User: I have a nanobody designed against a DUF2170 family protein.

Target: MPSPNWTPSTLYDALASGVSVSSFAFDVTLLDQQDAIRVVLPAMGDLKIYIAVVNDVVVVDSALVPAEAVSDAQAFNAAVLSSRSLFPLSAIGLETDADGTGHYVMYGSLHAGSDLATVLTEIFTLATNVQTAAATFQSFFKQQDSL

Starting nanobody: DVQLVESGGGLVQAGGSLRLSCAASGFTVSDSFLYWGRQAPGKGREWVSGIFGKEGPTAYASSVKGRFTISRDNAKNTLYLQMNNLKPEDTALYYCVKINVPPPGVPSSSGDLLYWGQGTQVTVSS

Here is the predicted structure of the unmutated complex.
């Protein structure tokens, strides 16, 4: 029989149990309304990855850069669209808030029937892809003080 | 040993052309994710043009699109930037960059994500 599809709570429980056996340390929190999971990777500058389960899809998501911080948005968008194969298992998207404020995110999606090992692979791959994207496209970013 | 060595820079009058070369060793240019950047005196780095992996899609900064062409020669293991209709604002140190793509599922908390060349100077006189 195939495994039952993940819910936010069952996926959280599995990830929380997996922390102790993972070769790479991460922290897991089930957030407000128990609809989202936050994963923090301390060894990667406390990188935050958010996980949601919606309509039998597990979505993993991490912020990349605010849209206003990009100095040549048309060229940046073209470079992002042209570099699809640079980021296996992940994509870069632009999200826009109701007030018109945008931010670029990196994300991946899995069927909720995916096993835990596959979910962990997606999380760690996304984390690495965020760092690679930040380094690759740094020349597009208006000068930022923080890393 | 990954190495990137740029050449082909120089002094050129506005409206002129130059072709920059980036000779690569330690990896195969045809399978790589590469870009040209530039840095003008007193300014930050600017992304100029990229060529991405075996399929070879390309992208250009708005300031150079239609004037610059990125290409590669697999037999010579060399990346090129053909620069036409040069303007004084194109004056910069031009460098090539190789992107290191880690395997999926392996967190990249170590090692270099980018490999840099030393650069070649382009100076465009009015």
């Amino acid at each position: 029989m195939p495994s039952p599809n993940w819910t936010p709570s069952t996926l959280y429980d599995a990830l929380a149990s997996g922390v102790s056996v993972s070769s790479f340390a991460f922290d897991v929190t089930l957030l407000d309304q128990q609809d989202a999971i936050r994963v923090v990777l301390p060894a990667m500058g406390d990188l935050k990855i958010y996980i949601a389960v919606v309509n039998d899809v597990v979505v993993v998501d991490s912020a990349l850069v605010p849209a206003e911080a990009v100095s040549d948005a048309q060229a940046f968008n073209a470079a992002v669209l042209s570099s699809r194969s640079l980021f296996p298992l992940s994509a870069i998207g632009l999200e826009t808030d109701a007030d018109g404020t945008g931010h670029y995110v990196m994300y991946g999606s899995l069927h909720a029937g995916s096993d835990l090992a596959t979910v962990l692979t997606e999380i760690f791959t996304l984390a690495t892809n965020v760092q690679t994207a930040a380094a690759t496209f740094q020349s597009f970013f208006k000068q930022q003080d923080s890393l | 040993d990954v190495q990137l060595v740029e050449s082909g820079g120089g002094l050129v009058q506005a409206g002129g052309s130059l072709r920059l070369s980036c000779a690569a060793s330690g990896f195969t240019v045809s399978d790589s994710f590469l870009y040209w950047g530039r840095q003008a005196p007193g300014k930050g780095r600017e992304w100029v043009s990229g060529i991405f992996g075996k399929e070879g899609p390309t992208a250009y900064a708005s300031s150079v699109k239609g004037r610059f062409t990125i290409s590669r020669d697999n037999a010579k293991n060399t990346l090129y930037l053909q620069m036409n209709n040069l303007k004084p604002e194109d004056t910069a140190l031009y460098y090539c960059v190789k992107i290191n793509v880690p395997p999926p599922g392996v967190p990249s908390s170590s090692g270099d994500l980018l490999y840099w060349g030393q650069g070649t100077q382009v100076t465009v006189s009015s």

How does it sit?

Expert: All structures and binding effects here are predictions, with no binder made or tested. Numbering is sequential along each chain, not by an antibody scheme.

The nanobody covers a mostly helical surface. Its Phe33 in CDR1 and Phe52 in CDR2 lie along the target's Ser82 to Leu86, while CDR3 follows the helix carrying Phe124, Thr128 and Ala135. In the binder's framework, Trp47 rests on the target's Ala79 and Phe140, and Ser62 hydrogen-bonds to Asp72.

User: The first round is Ile99Leu, in the binder's CDR3. The isoleucine packs against the target's Leu86 and Thr136. What happens?

Expert: The mutation is predicted to be severely damaging, leaving no reliable pose. Leucine is the same size but branches one carbon farther from the backbone, so shape probably matters here. The starting design remains the incumbent, the best so far.

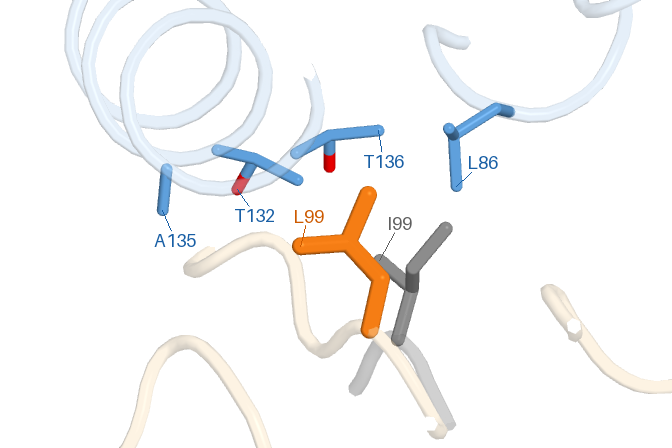
Ile99Leu overlaid on the earlier pose near Leu86 and Thr136, with the old side chain gray, the new one orange and target residues blue. Here and below, any dashes link polar atoms that lie close in one sampled model; the text counts only contacts that most of the models share.

User: What about Pro57Ala, Gly105Leu and Ser109Arg together? Pro57 touches the target's Ser82, the Gly105 backbone hydrogen-bonds to Thr125, and Ser109 has no lasting contact.

Expert: This is a far poorer predicted binder, with no dependable placement, and it is dropped. Leucine may crowd the loop where glycine approaches the helix, but the three mutations cannot be separated.

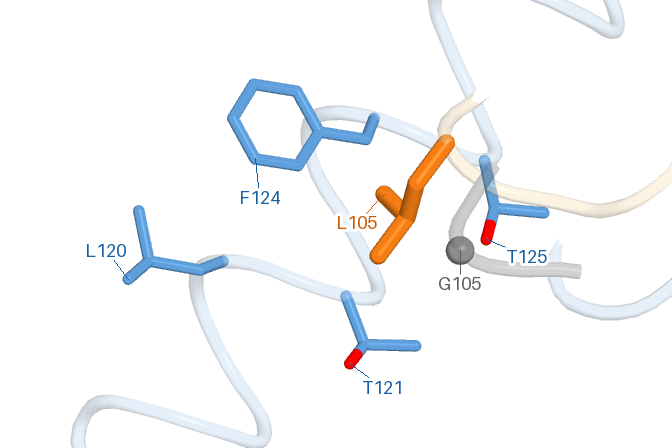
Gly105Leu overlaid on the earlier pose near the target's Thr121, Phe124 and Thr125.

User: Leu114 in CDR3 rests on the target's Ala135. How does Leu114Phe fare?

Expert: It is predicted to bind much more weakly, and no clear pose emerges. A rigid ring may fit poorly against this stretch of helix. The incumbent stays.

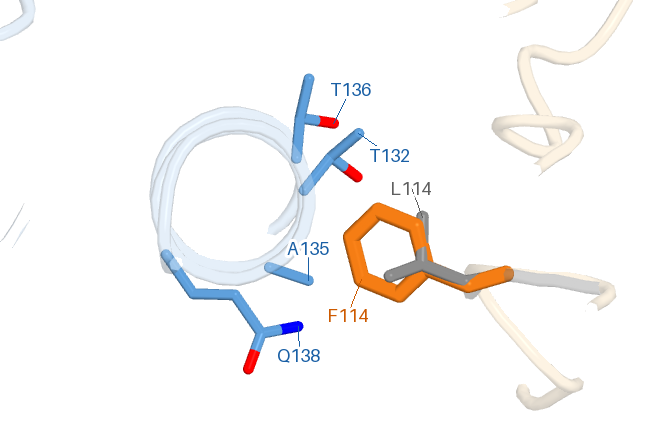
Leu114Phe overlaid on the earlier pose near the target's Ala135 and Thr136.

User: Next come Pro57Ala, Pro107Leu and Ser108Ala. Pro57 touches the target's Ser82, Pro107 meets Phe24 and Phe124, and Ser108 only grazes Met44, Thr128 and Gln131.

Expert: The modelled interface improves, and all three are carried forward in a new incumbent. Ala57 still touches Ser82, Leu107 adds Met44 to the two phenylalanines, and the Ala108 backbone hydrogen-bonds to Thr128, although the binder's Val101 leaves Leu86. Leucine plausibly fills that hydrophobic patch better than proline, but the credit belongs to the set.

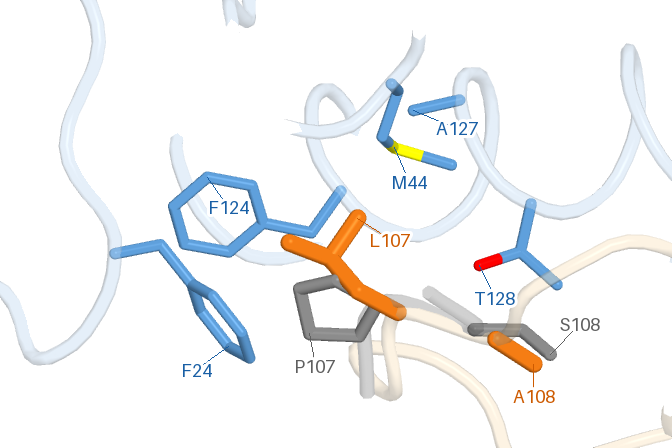
Pro107Leu and Ser108Ala beside the target's Phe24, Met44, Phe124 and Thr128.

User: And Phe33Tyr, Ala59Leu and Ile99Gln? Phe33 lies on the target's Ser85 and Leu86, Ala59 on Ala78 and Ala79, and Ile99 on Leu86 and Thr136.

Expert: Together they are predicted to be severely damaging, with no trustworthy pose, so none is kept. Leucine could crowd the close fit between alanines, or glutamine could be too polar beside Leu86, but no single cause is isolated.

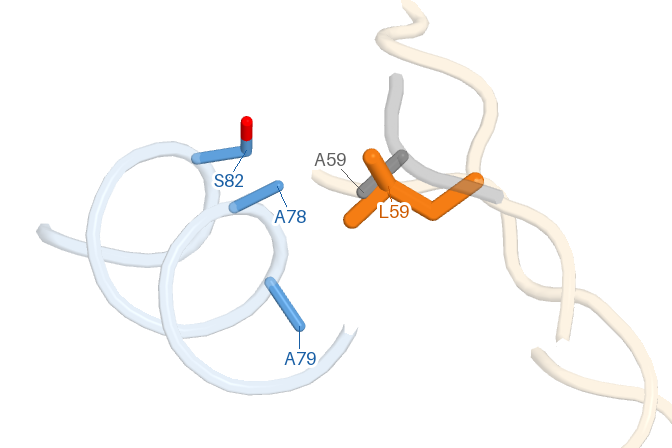
Ala59Leu beside the target's Ala78, Ala79 and Ser82.

User: What if Phe33Leu alone replaces the ring on the target's Ser85 and Leu86?

Expert: Predicted binding is far weaker, and the nanobody finds no settled position. A branched side chain may be unable to reproduce the ring's flat contact. The incumbent keeps Phe33.

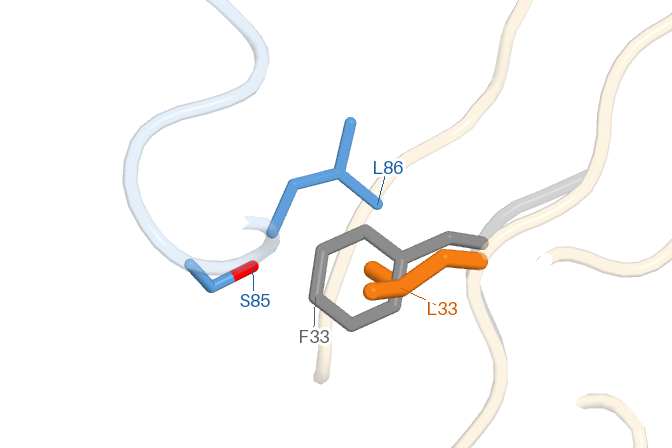
Phe33Leu beside the target's Ser85 and Leu86.

User: And Phe33His, at that same contact with Ser85 and Leu86?

Expert: That is predicted to be advantageous, and His33 joins the incumbent. It keeps both contacts. Elsewhere, the binder's Tyr35 gains Thr136 and its Phe52 gains Leu86, while its Pro104 loses Pro88. Histidine is still flat but smaller and more polar, which may suit the serine and let neighboring side chains settle closer.

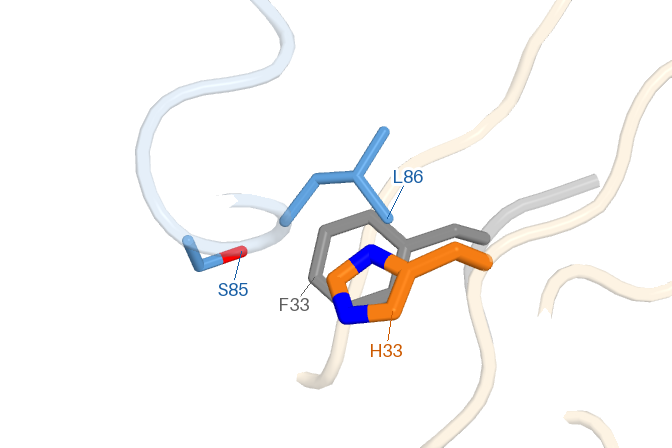
Phe33His beside the target's Ser85 and Leu86.

User: Ala57 in CDR2 touches the target's Ser82. What does Ala57Leu do?

Expert: It is predicted to be tolerated, without a clear gain, so Ala57 stays. Leucine touches the same serine, and the binder's Phe52 loses Leu86. The extra carbons seem to find nothing more to hold.

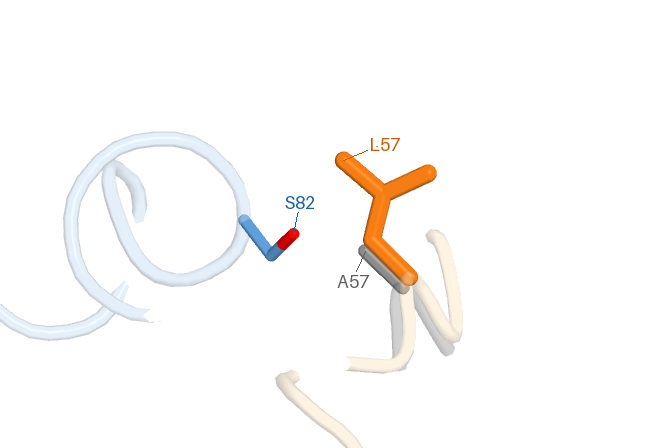
Ala57Leu beside the target's Ser82.

User: Gly53, also in CDR2, just brushes the target's Ser85. How about Gly53Phe?

Expert: The modelled interface deteriorates sharply, and the mutation is discarded. Phenylalanine also only skims Ser85, so the contacts do not explain the loss. The loop may need glycine's backbone freedom.

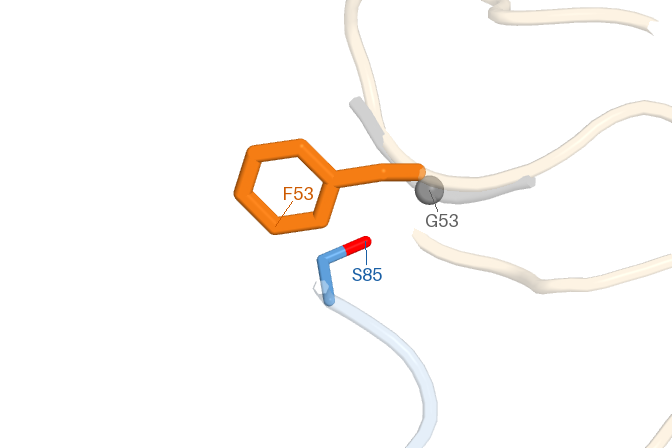
Gly53Phe beside the target's Ser85.

User: Ser110 in CDR3 has a glancing contact with the target's Gln131. What comes of Ser110Gln?

Expert: Predicted binding is essentially unchanged, and the incumbent stands. The longer side chain reaches Ala135, but that small contact apparently adds little.

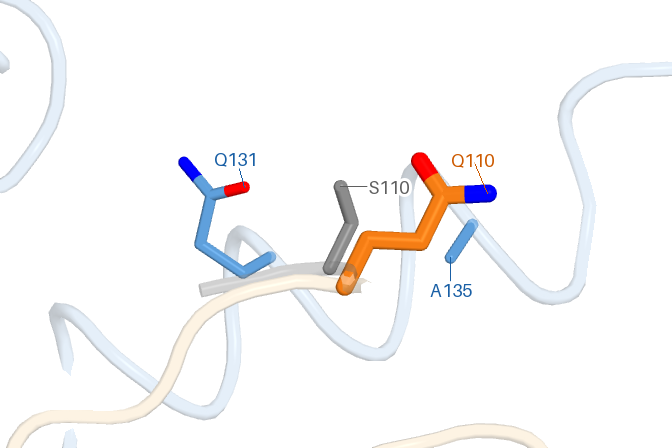
Ser110Gln beside the target's Gln131 and Ala135.

User: The next round is Phe52Leu. That ring lies across the target's Ser82, Ser83 and Leu86.

Expert: The variant is a much poorer predicted binder, with no reliable pose. Leucine stays hydrophobic but probably cannot span the same breadth of helix. Phe52 is retained.

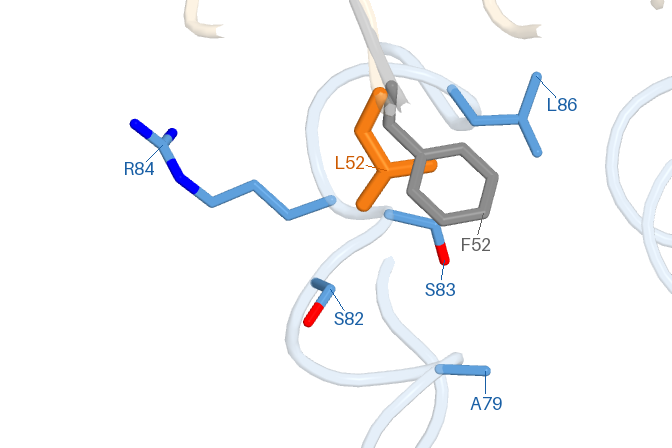
Phe52Leu overlaid on the earlier pose near the target's Ser82, Ser83 and Leu86.

User: What about Ile99Val, where the isoleucine touches the target's Leu86 and Thr136?

Expert: It is predicted to be tolerated, though it does not displace the incumbent. Valine keeps Leu86 and gives up Thr136. Like isoleucine, and unlike leucine, it branches at the beta carbon, which suggests that this shape matters more than reach.

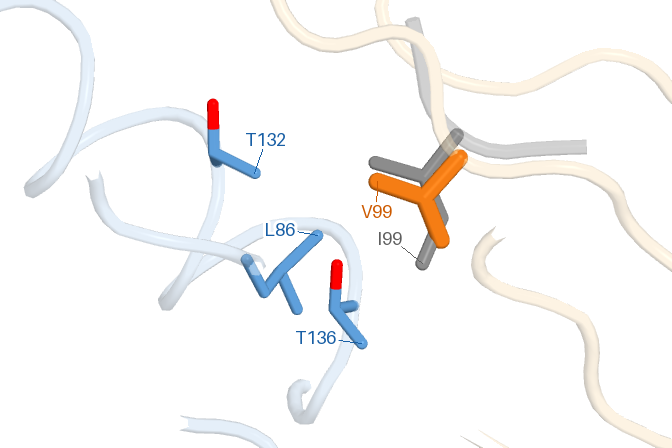
Ile99Val beside the target's Leu86 and Thr136.

User: Now Phe52Glu, Ile99Ala and Pro102Val. Phe52 covers the target's Ser82, Ser83 and Leu86, Ile99 meets Leu86 and Thr136, and Pro102 rests on Thr128.

Expert: This combination is predicted to bind far more weakly, has no convincing pose and is dropped. Swapping a ring for a charge and shortening residue 99 would both strip hydrophobic cover from Leu86, though each mutation's share is unknown.

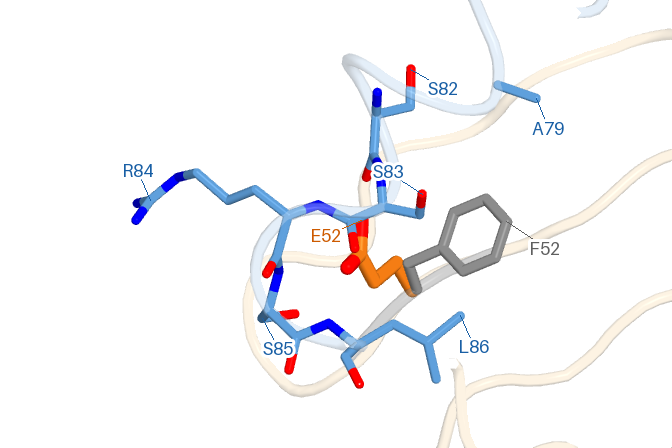
Phe52Glu overlaid on the earlier pose near the target's Ser82, Ser83 and Leu86.

User: How do Glu55Asp, Ala57Asn and Pro104Tyr fare? In the incumbent, Glu55 forms a salt bridge with the target's Arg84, Ala57 touches Ser82, and Pro104 touches Leu89.

Expert: The modelled interface is about as good as before, so the incumbent holds. Asp55 preserves the salt bridge, Asn57 stays on Ser82, and Tyr104 contacts Pro88 as well as Leu89. These positions appear accommodating, although opposing effects could be cancelling.

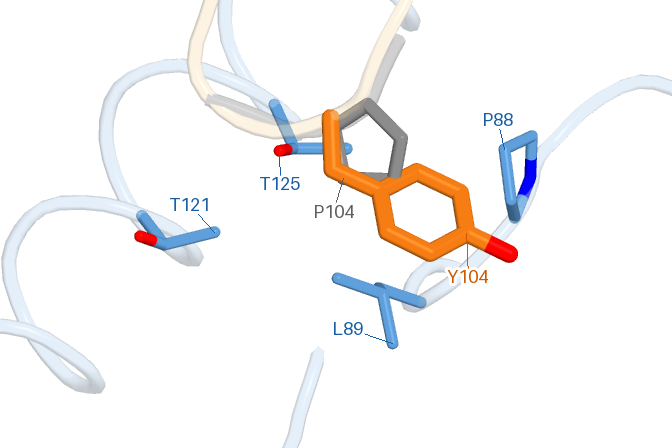
Pro104Tyr beside the target's Pro88 and Leu89.

User: And His33Phe, Ala57His and Leu114Phe? His33 sits on the target's Ser85 and Leu86, Ala57 on Ser82, and Leu114 on Ala135.

Expert: The set is predicted to be strongly damaging and is not adopted. All three positions keep their partners, but the binder's Tyr35 loses Thr136 and its Phe52 loses Leu86. Those contacts arrived with His33, so reverting it may contribute. Leu114Phe was also unfavorable alone.

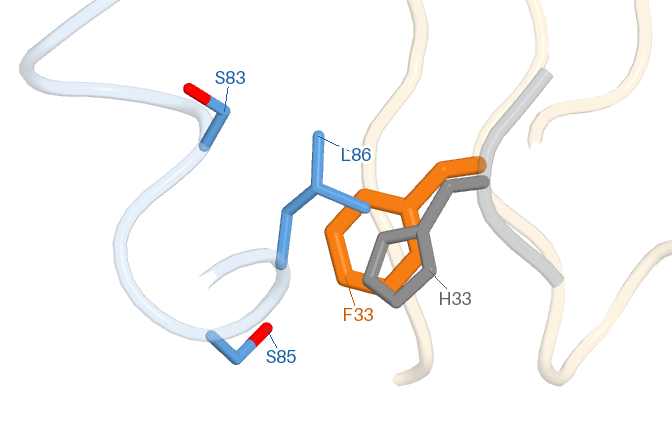
His33Phe beside the target's Ser85 and Leu86.

User: What about Tyr35Arg, Leu107Phe and Leu113Tyr? Tyr35 touches the target's Thr136, Leu107 meets Phe24, Met44 and Phe124, and Leu113 rests on Gln131.

Expert: The modelled interface deteriorates badly, so the incumbent stays. Arg35 hydrogen-bonds to the Thr136 backbone, Phe107 trades Phe124 for Ala43, and Tyr113 adds Thr132. The binder's Pro104 regains Pro88, but its Phe52 loses Leu86 and its Ala108 loses the bond to Thr128. Bulkier residues may shift CDR3 along the helix, though no one mutation can be blamed.

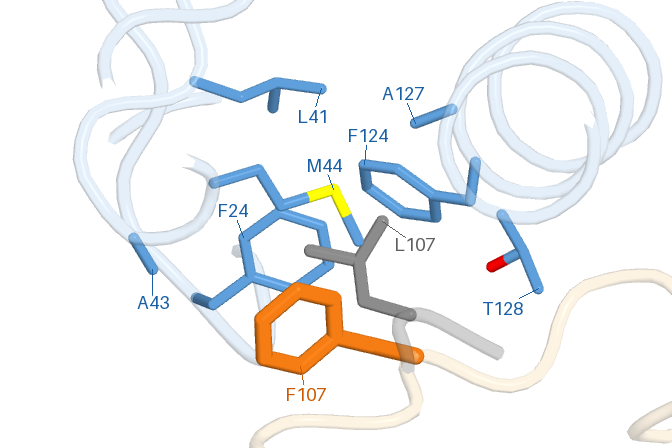
Leu107Phe beside the target's Phe24, Ala43, Met44 and Phe124.

User: Which design is best overall?

Expert: The one carrying Phe33His, Pro57Ala, Pro107Leu and Ser108Ala. It is a far better predicted binder than the start, with a confidently modelled interface.

Final nanobody: DVQLVESGGGLVQAGGSLRLSCAASGFTVSDSHLYWGRQAPGKGREWVSGIFGKEGATAYASSVKGRFTISRDNAKNTLYLQMNNLKPEDTALYYCVKINVPPPGVLASSGDLLYWGQGTQVTVSS

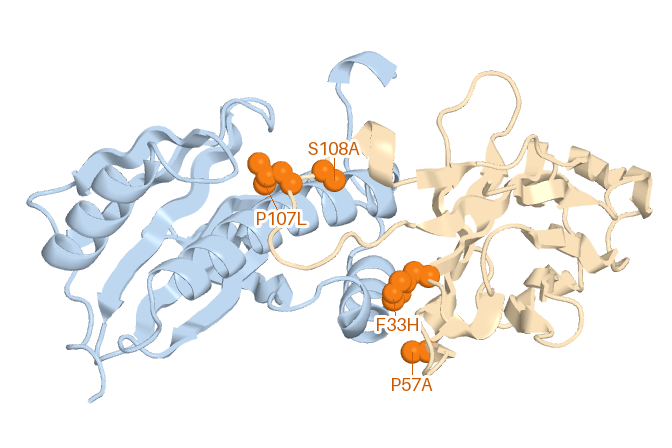
The final complex, with the target pale blue, the binder pale orange and the side chains that differ from the start as orange spheres.

User: So what does this target want from a binder?

Expert: The predictions favor closely fitted side chains around the target's Leu86: a small, flat histidine at binder position 33, a broad phenylalanine at 52, and beta-branched isoleucine or valine at 99. Leucine is a poor substitute at all three.

Along the other helix, they favor leucine at 114 against Ala135. The best design also has Leu107 on the target's Phe24, Met44 and Phe124, and backbone hydrogen bonds from binder residues 105, 106 and 108 to Thr125 and Thr128, though these were never tested singly. It keeps an acid at 55 facing Arg84, along with the framework contacts of Trp47 and Ser62.

Binder positions 57 and 110, and perhaps 104, allow variety with little predicted gain. The predictions argue against phenylalanine at 53 or 114 and, less certainly, against bulk at 59 or 105 and loss of hydrophobic cover over the target's Leu86.